Interviewer: The target is a C6 domain-containing protein from Mesorhabditis belari, possibly just one domain of it: MAVAVETTAPCAQCSLDLPTVLTQLDSSYFVPFDNDNVIGYDVDGCAVRNLTCTSNRPNKIRPMIEFNNGTLGTLPGNLTTVTIQLVCNESGSWKMTLFGFTNQIDILSCFGDFSSIFP
The starting design is a 72-residue minibinder: STITIKYKDSNGKIKSAELKEATLSESTLKELESLGLNVDGGQAPVIRQDNKILIYGFKDGKWYKADIEVKN

Computed backbone of the complex, before any changes:
Amino acid sequence: MAVAVETTAPCAQCSLDLPTVLTQLDSSYFVPFDNDNVIGYDVDGCAVRNLTCTSNRPNKIRPMIEFNNGTLGTLPGNLTTVTIQLVCNESGSWKMTLFGFTNQIDILSCFGDFSSIFP
Amino acid sequence: STITIKYKDSNGKIKSAELKEATLSESTLKELESLGLNVDGGQAPVIRQDNKILIYGFKDGKWYKADIEVKN
Repeated sequence: MAVAVETTAPCAQCSLDLPTVLTQLDSSYFVPFDNDNVIGYDVDGCAVRNLTCTSNRPNKIRPMIEFNNGTLGTLPGNLTTVTIQLVCNESGSWKMTLFGFTNQIDILSCFGDFSSIFP
Repeated sequence: STITIKYKDSNGKIKSAELKEATLSESTLKELESLGLNVDGGQAPVIRQDNKILIYGFKDGKWYKADIEVKN
């Protein structure tokens, strides 16, 4: 017998179609995130999601994530990748805590394709 | 000593910040190092909340910071 599970804290139910991820239509540097997955649920039952931005020129050009089209900030990676964690909130929005700041993330950009400047 | 970085403000305009050499808390250092940000040259993490902007940089083995408060 199947057992209905779930539930249903609202913060378990954020859409994976958000935040908006900018694409190569917006910039030749932009690529999809690698390993974009809900990796678990926290103690309050809220979805926890990782996203990784990877450079296609590792050890040459660091990847970078830009938040809310740059107006919230930027996070460069090490020489190959940068990974962020988002946590779903009660309003259905993805939030990020970084250096003690917690912000709603509406737009993500992954600078990962550097073919135009480093063939 | 200082270093200069450019960043985008909340209106999308490019601004410059001077970062001053800083002694950072152990927890901040761990966060920066776990992200791999102890790498010389180039881009620095920039993050804002409300009217505050945090910027970190690393050059020649030293950490730099700006903690900017924007008032209206």
Where do they meet?

Designer: The binder's third strand pairs with the target's backbone at Leu72 and Thr74. Its first helix and neighbouring residues cover a hydrophobic patch formed by target Leu75, Pro76, Phe99 and Phe101, while binder Lys8 makes a salt bridge with target Glu66. Every structure and binding effect we discuss is computed, not measured.

Interviewer: Does L32V+R48N favour or disfavour complex formation?

Designer: It is predicted to disfavour it strongly. Originally, the binder's helix residue Leu32 touches target Phe99, and its strand residue Arg48 lies against target Leu72, with backbone hydrogen bonds to Leu72 and Asn103. The mutant has no reliable placement on the target, and this pair alone cannot tell us which substitution is responsible.

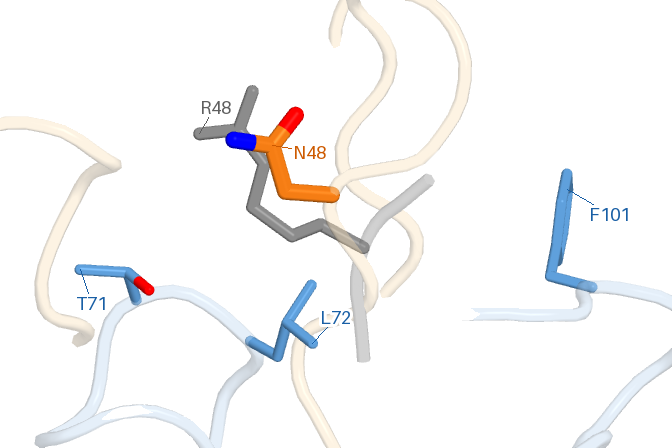
R48N near target Thr71, Leu72 and Phe101, with the old side chain gray, the new one orange and target residues blue. The close-ups each come from a single predicted structure, whose polar contacts are dashed; a bond that most other predictions lack is treated as absent in the text.

Interviewer: How does V39P compare with the starting design?

Designer: It probably underperforms it by far. Binder Val39, in a loop, only grazes target Arg62, yet with proline no dependable complex emerges. So faint a contact hardly explains that; proline may force the loop into an unsuitable shape.

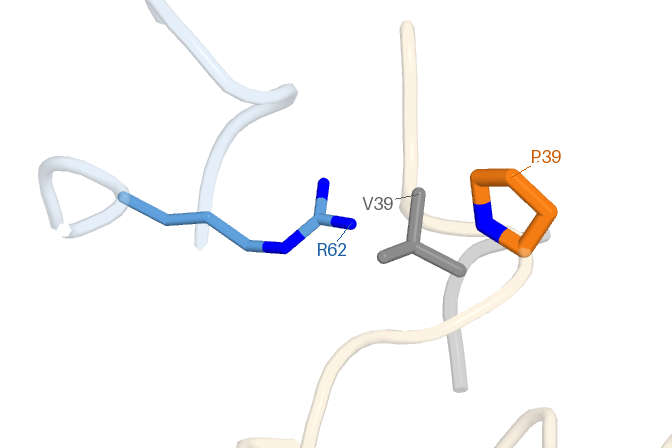
V39P beside target Arg62.

Interviewer: Up, down or flat: binding after P45T?

Designer: Sharply down, in the prediction. Binder Pro45, on the third strand, rests against target Pro76 and Phe99, whereas the threonine mutant finds no convincing position. A branched side chain with a hydroxyl may fit poorly in this greasy spot.

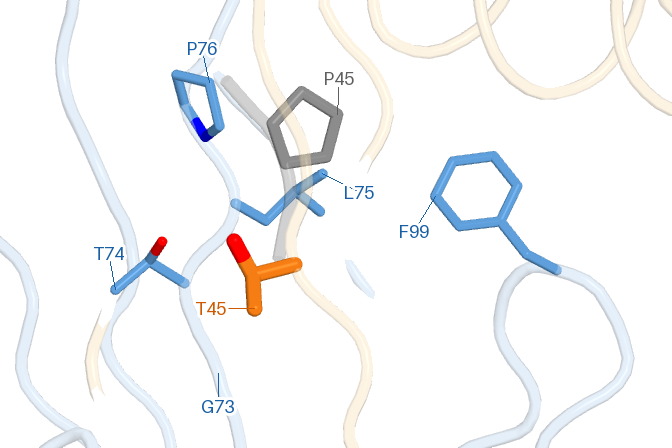
P45T laid onto the earlier design's pose, near target Thr74, Leu75, Pro76 and Phe99.

Interviewer: What does I47M do to recognition of the target?

Designer: Predicted recognition improves. On the binder's third strand, Ile47 touches target Phe101, while methionine instead reaches Phe67, Met96, Leu98 and Phe99. Its longer, unbranched chain seems able to thread further into that hydrophobic cluster. This becomes the best design so far, and later mutants keep Met47.

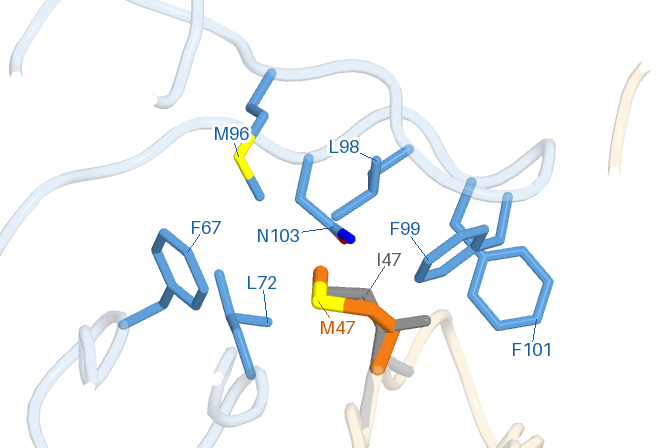
I47M among target Phe67, Met96, Leu98, Phe99 and Phe101.

Interviewer: What do you predict for L32Q+Q49E?

Designer: Complex formation is predicted to be strongly disfavoured. Binder Gln32 still meets target Phe99, and Glu49, on the third strand, still meets Phe101. But Gln49's hydrogen bond to the backbone of target Thr102 disappears, as does binder Met47's contact with Met96. Glutamate lacks glutamine's hydrogen-bond donor, and glutamine is a polar substitute for leucine, so either change could hurt.

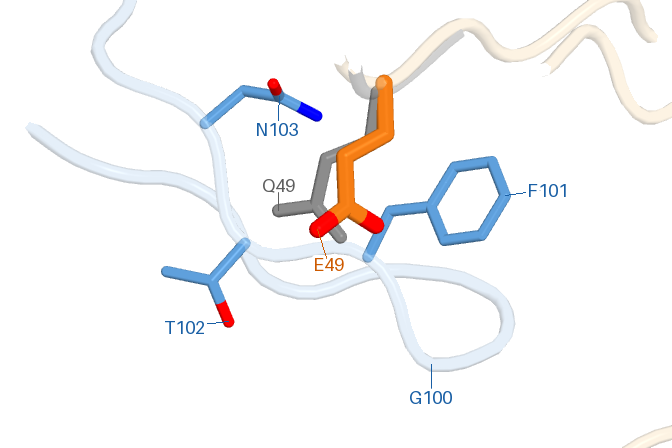
Q49E near target Phe101, Thr102 and Asn103.

Interviewer: Is the complex favoured or disfavoured by L35Q?

Designer: Disfavoured, according to the prediction. Leu35, on the binder's helix, nestles against target Leu75 and Phe99. Glutamine gives up those contacts and forms hydrogen bonds with the backbone of target Asn78 and Thr83. Apparently these do not repay the lost hydrophobic fit.

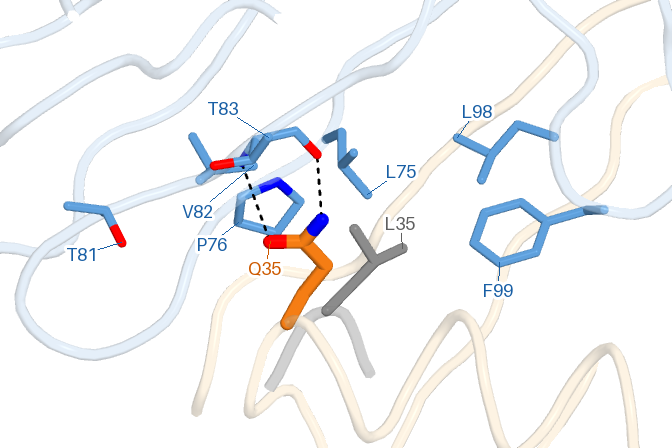
L35Q near target Leu75, Thr83, Leu98 and Phe99.

Interviewer: How does E31I measure up to the best design so far?

Designer: It probably falls far short. Glu31, also on the binder's helix, both leans on target Phe99 and hydrogen-bonds to its backbone. Isoleucine keeps the touch but cannot make that bond, and binder Leu35 loses Phe99. A new bond from binder Arg48 to target Gly70's backbone does not appear to compensate.

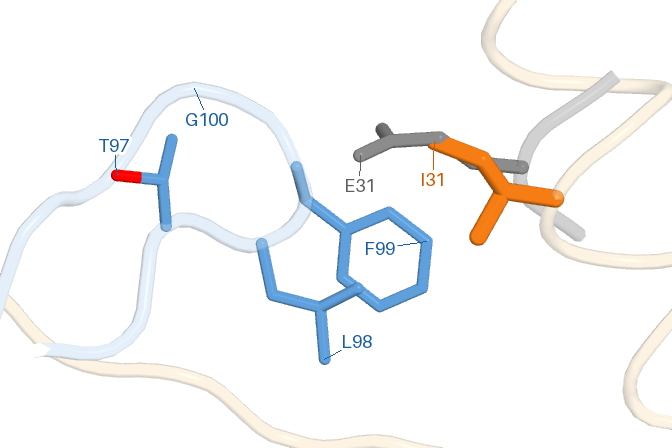
E31I beside target Leu98, Phe99 and Gly100.

Interviewer: And E31S: up, down or flat?

Designer: Predicted binding is well down. Serine scarcely reaches target Phe99 and makes no bond to its backbone, though the Arg48 bond to Gly70 appears again. Taken with isoleucine, this suggests that the position needs both reach and a hydrogen-bond acceptor, which glutamate supplies together.

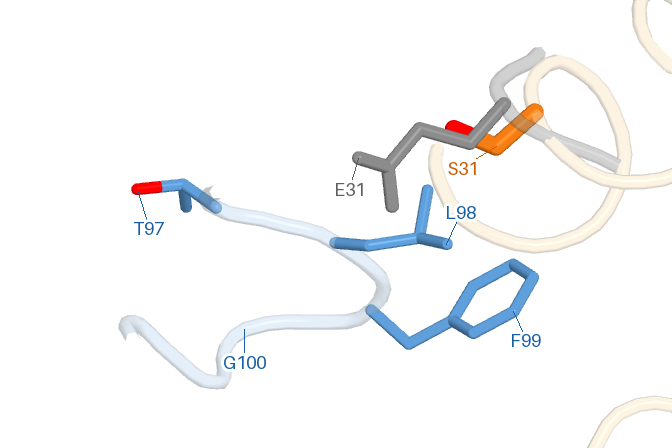
E31S beside target Leu98, Phe99 and Gly100.

Interviewer: How does R48N alone affect recognition?

Designer: Recognition is predicted to suffer badly. Like arginine, binder Asn48 bonds to the backbone of target Thr71 and Leu72 and lies against Leu72. However, its backbone bond to target Asn103 is gone, and binder Met47 loses Phe67, although binder Val46 gains Gly73. Asparagine is less suited to strands and may shift this one subtly. This substitution could by itself account for the earlier result with L32V.

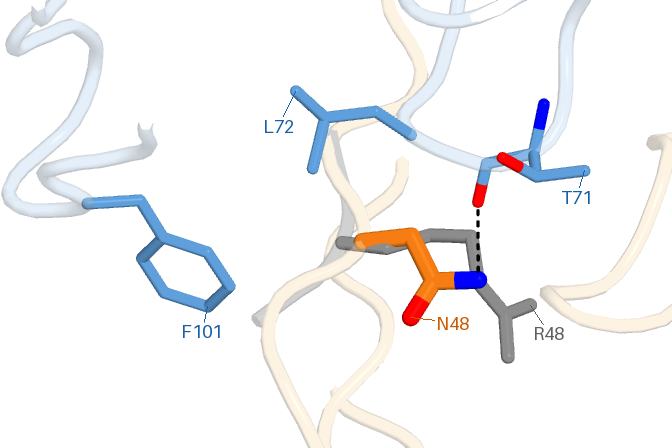
R48N near target Thr71, Leu72 and Phe101.

Interviewer: What is the forecast for P45A?

Designer: Complex formation is predicted to be favoured. Binder Ala45 keeps target Phe99 and lets go of Pro76. Elsewhere, binder Lys8 gains a bond to target Asn69's backbone and a contact with Gly70, and binder Leu35 reaches Leu98. A small nonpolar residue may let the binder settle differently, without threonine's awkward branch. Ala45 joins Met47 in the best design so far.

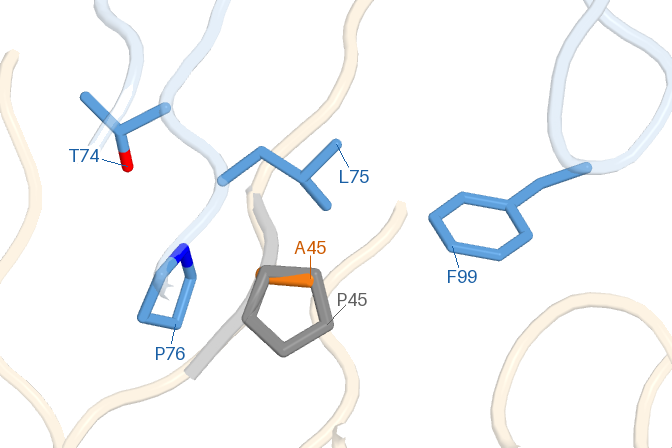
P45A near target Thr74, Leu75, Pro76 and Phe99.

Interviewer: Does T28I+A44G favour the complex?

Designer: It is predicted to, yes. Thr28, on the binder's helix, has no lasting target contact, whereas isoleucine adds a hydrophobic surface against target Phe99. Position 44, on the third strand, only brushes target Thr74 and Pro76 as either alanine or glycine. Ile28 offers the more visible explanation, but neither substitution is tested alone. Both are carried forward.

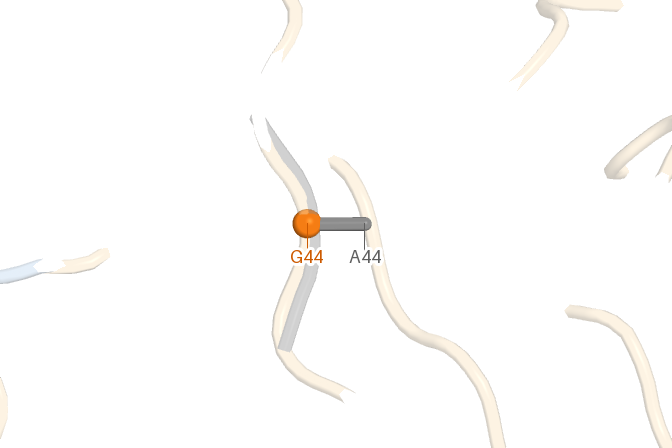
A44G, with no target residue close enough to be drawn.

Interviewer: How does L32R+R48P compare with that design?

Designer: It probably performs far worse. No trustworthy complex remains in which to follow binder Leu32's contact with target Phe99, or Arg48's bonds to Leu72 and Asn103. Proline lacks the backbone NH used in strand pairing, and arginine brings charge to a hydrophobic patch. Either could be disruptive.

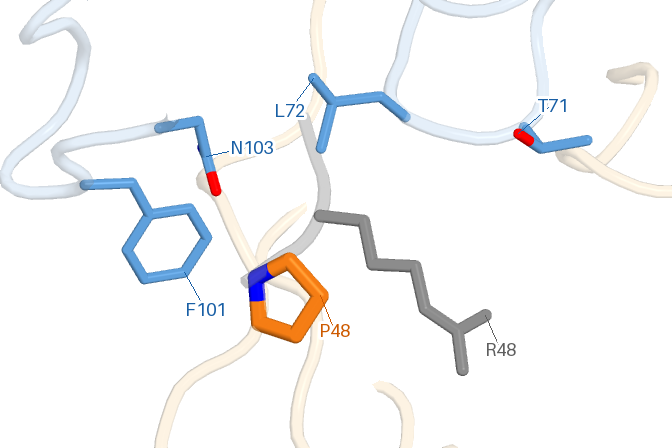
R48P laid onto the earlier design's pose, near target Thr71, Leu72, Phe101 and Asn103.

Interviewer: Up, down or flat after restoring proline with A45P?

Designer: Essentially flat, as predicted binding goes. Binder Pro45 touches target Leu75 as well as Phe99, and binder Gln43's backbone gains a bond to target Arg62. Meanwhile, binder Glu31 loses Leu98 and Leu35 loses Phe99. Alanine's earlier advantage thus seems to depend on its surroundings, which now include Ile28 and Gly44. Ala45 stays.

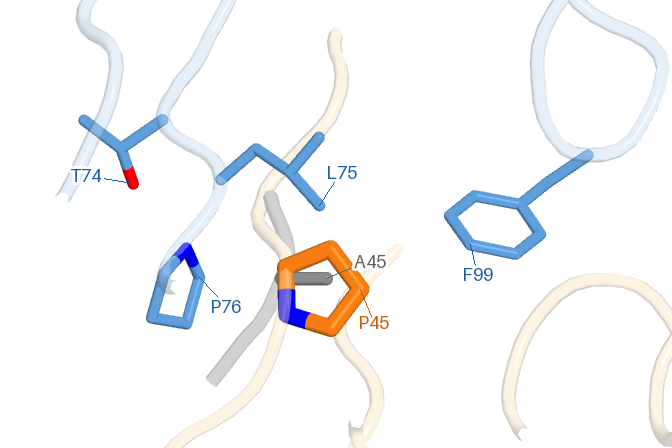
A45P near target Thr74, Leu75, Pro76 and Phe99.

Interviewer: What happens to recognition with K8T+L37F?

Designer: Predicted recognition suffers greatly. On the binder's first strand, Thr8 loses lysine's salt bridge with target Glu66 and its bond to Asn69, and only skims Gly70. In the loop, binder Phe37 meets target Pro76 just as leucine does. Binder Gly36, Met47 and Arg48 pick up target Asn78, Leu75 and Thr71 respectively, but Leu35 loses Phe99. The missing charge pairing is a plausible cause, though phenylalanine's bulk may contribute.

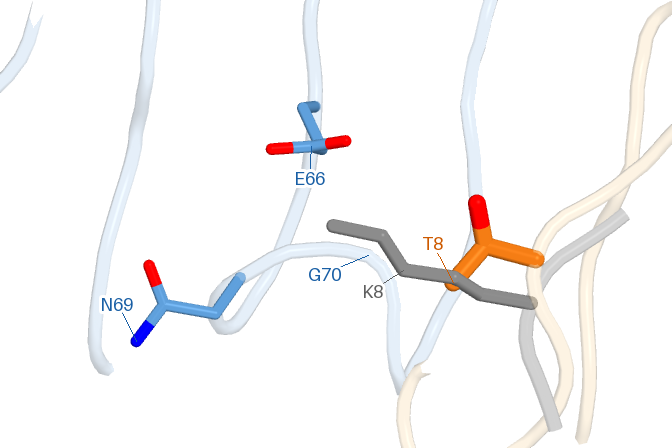
K8T near target Glu66, Asn69 and Gly70.

Interviewer: What outcome do you expect from V39A?

Designer: Complex formation is predicted to be disfavoured. By this stage, binder Val39 sits firmly against target Arg62, which the shorter alanine can hardly reach. Valine seems to supply useful bulk without restricting the loop as proline would.

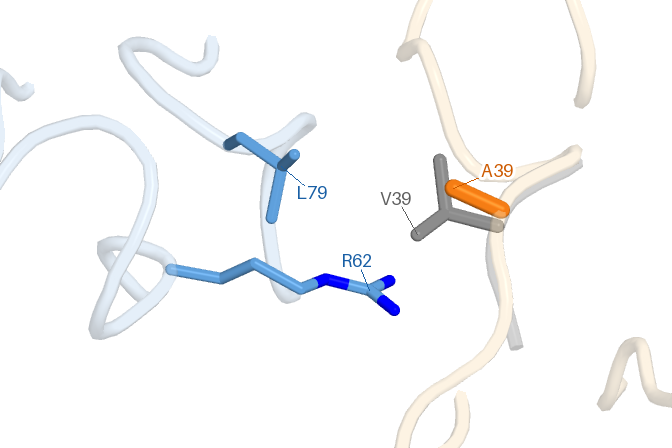
V39A near target Arg62 and Leu79.

Interviewer: Is the complex favoured or disfavoured by L35W?

Designer: Heavily disfavoured, the prediction says. Binder Trp35 retains target Leu75 and Leu98 and adds Thr83 and Ile84, but loses Phe99. Binder Ile28 and Met47 lose Phe99 too, although Met47 gains Phe101 and Gly44 bonds to target Thr74. The large ring may lever the binder away from Phe99. Glutamine also loses that contact, so both leucine's size and its hydrophobicity appear to matter.

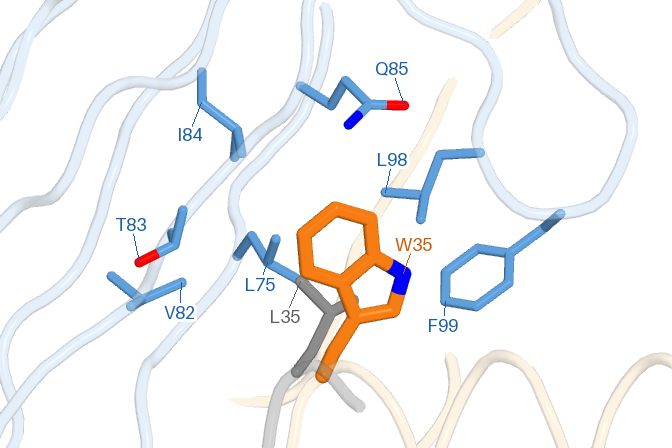
L35W among target Leu75, Thr83, Ile84, Leu98 and Phe99.

Interviewer: How does S10D compare with the best design so far?

Designer: It probably matches it. This binder loop position makes only glancing contact with target Thr71 as either serine or aspartate, so the added charge seems to matter little. Ser10 stays.

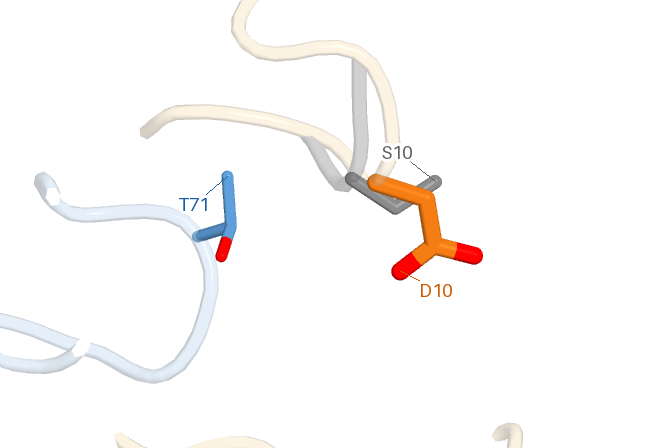
S10D beside target Thr71.

Interviewer: Which design comes out best overall?

Designer: The one carrying T28I+A44G+P45A+I47M, which is predicted to bind far better than the start, with a confidently modelled interface: STITIKYKDSNGKIKSAELKEATLSESILKELESLGLNVDGGQGAVMRQDNKILIYGFKDGKWYKADIEVKN

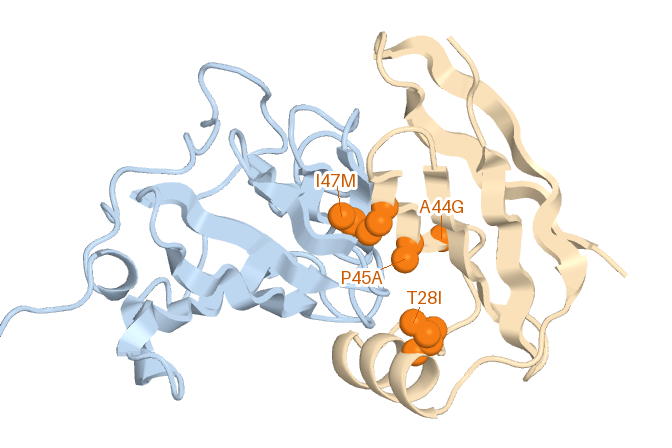
The whole final complex, with the target pale blue, the binder pale orange and side chains that differ from the start as orange spheres.

Interviewer: So what does this target want from a binder?

Designer: The predictions favour a close hydrophobic fit around target Phe99, supplied by binder Ile28, Leu32, Leu35, Tyr56 and a compact alanine or proline at 45. They favour flexible Met47 reaching target Phe67 and Met96, and Val39 against Arg62. Binder Leu37 and Gln43 cover target Pro76, and Leu54 covers Phe101.

The favoured designs also pair binder Val46 and Arg48 with the target strand, and keep polar links from binder Glu31 to the backbone of target Phe99, Gln49 to that of Thr102, and Lys8 to Glu66. The evidence for Lys8, Ile28, Leu32, Leu37 and Gln49 comes only from paired substitutions.

The predictions argue against polar or oversized residues at binder position 35, losing glutamate's bond at 31, proline or alanine at 39, threonine at 45 and asparagine at 48. Above all, they give little reward for new contacts that come at the expense of the fit around target Phe99.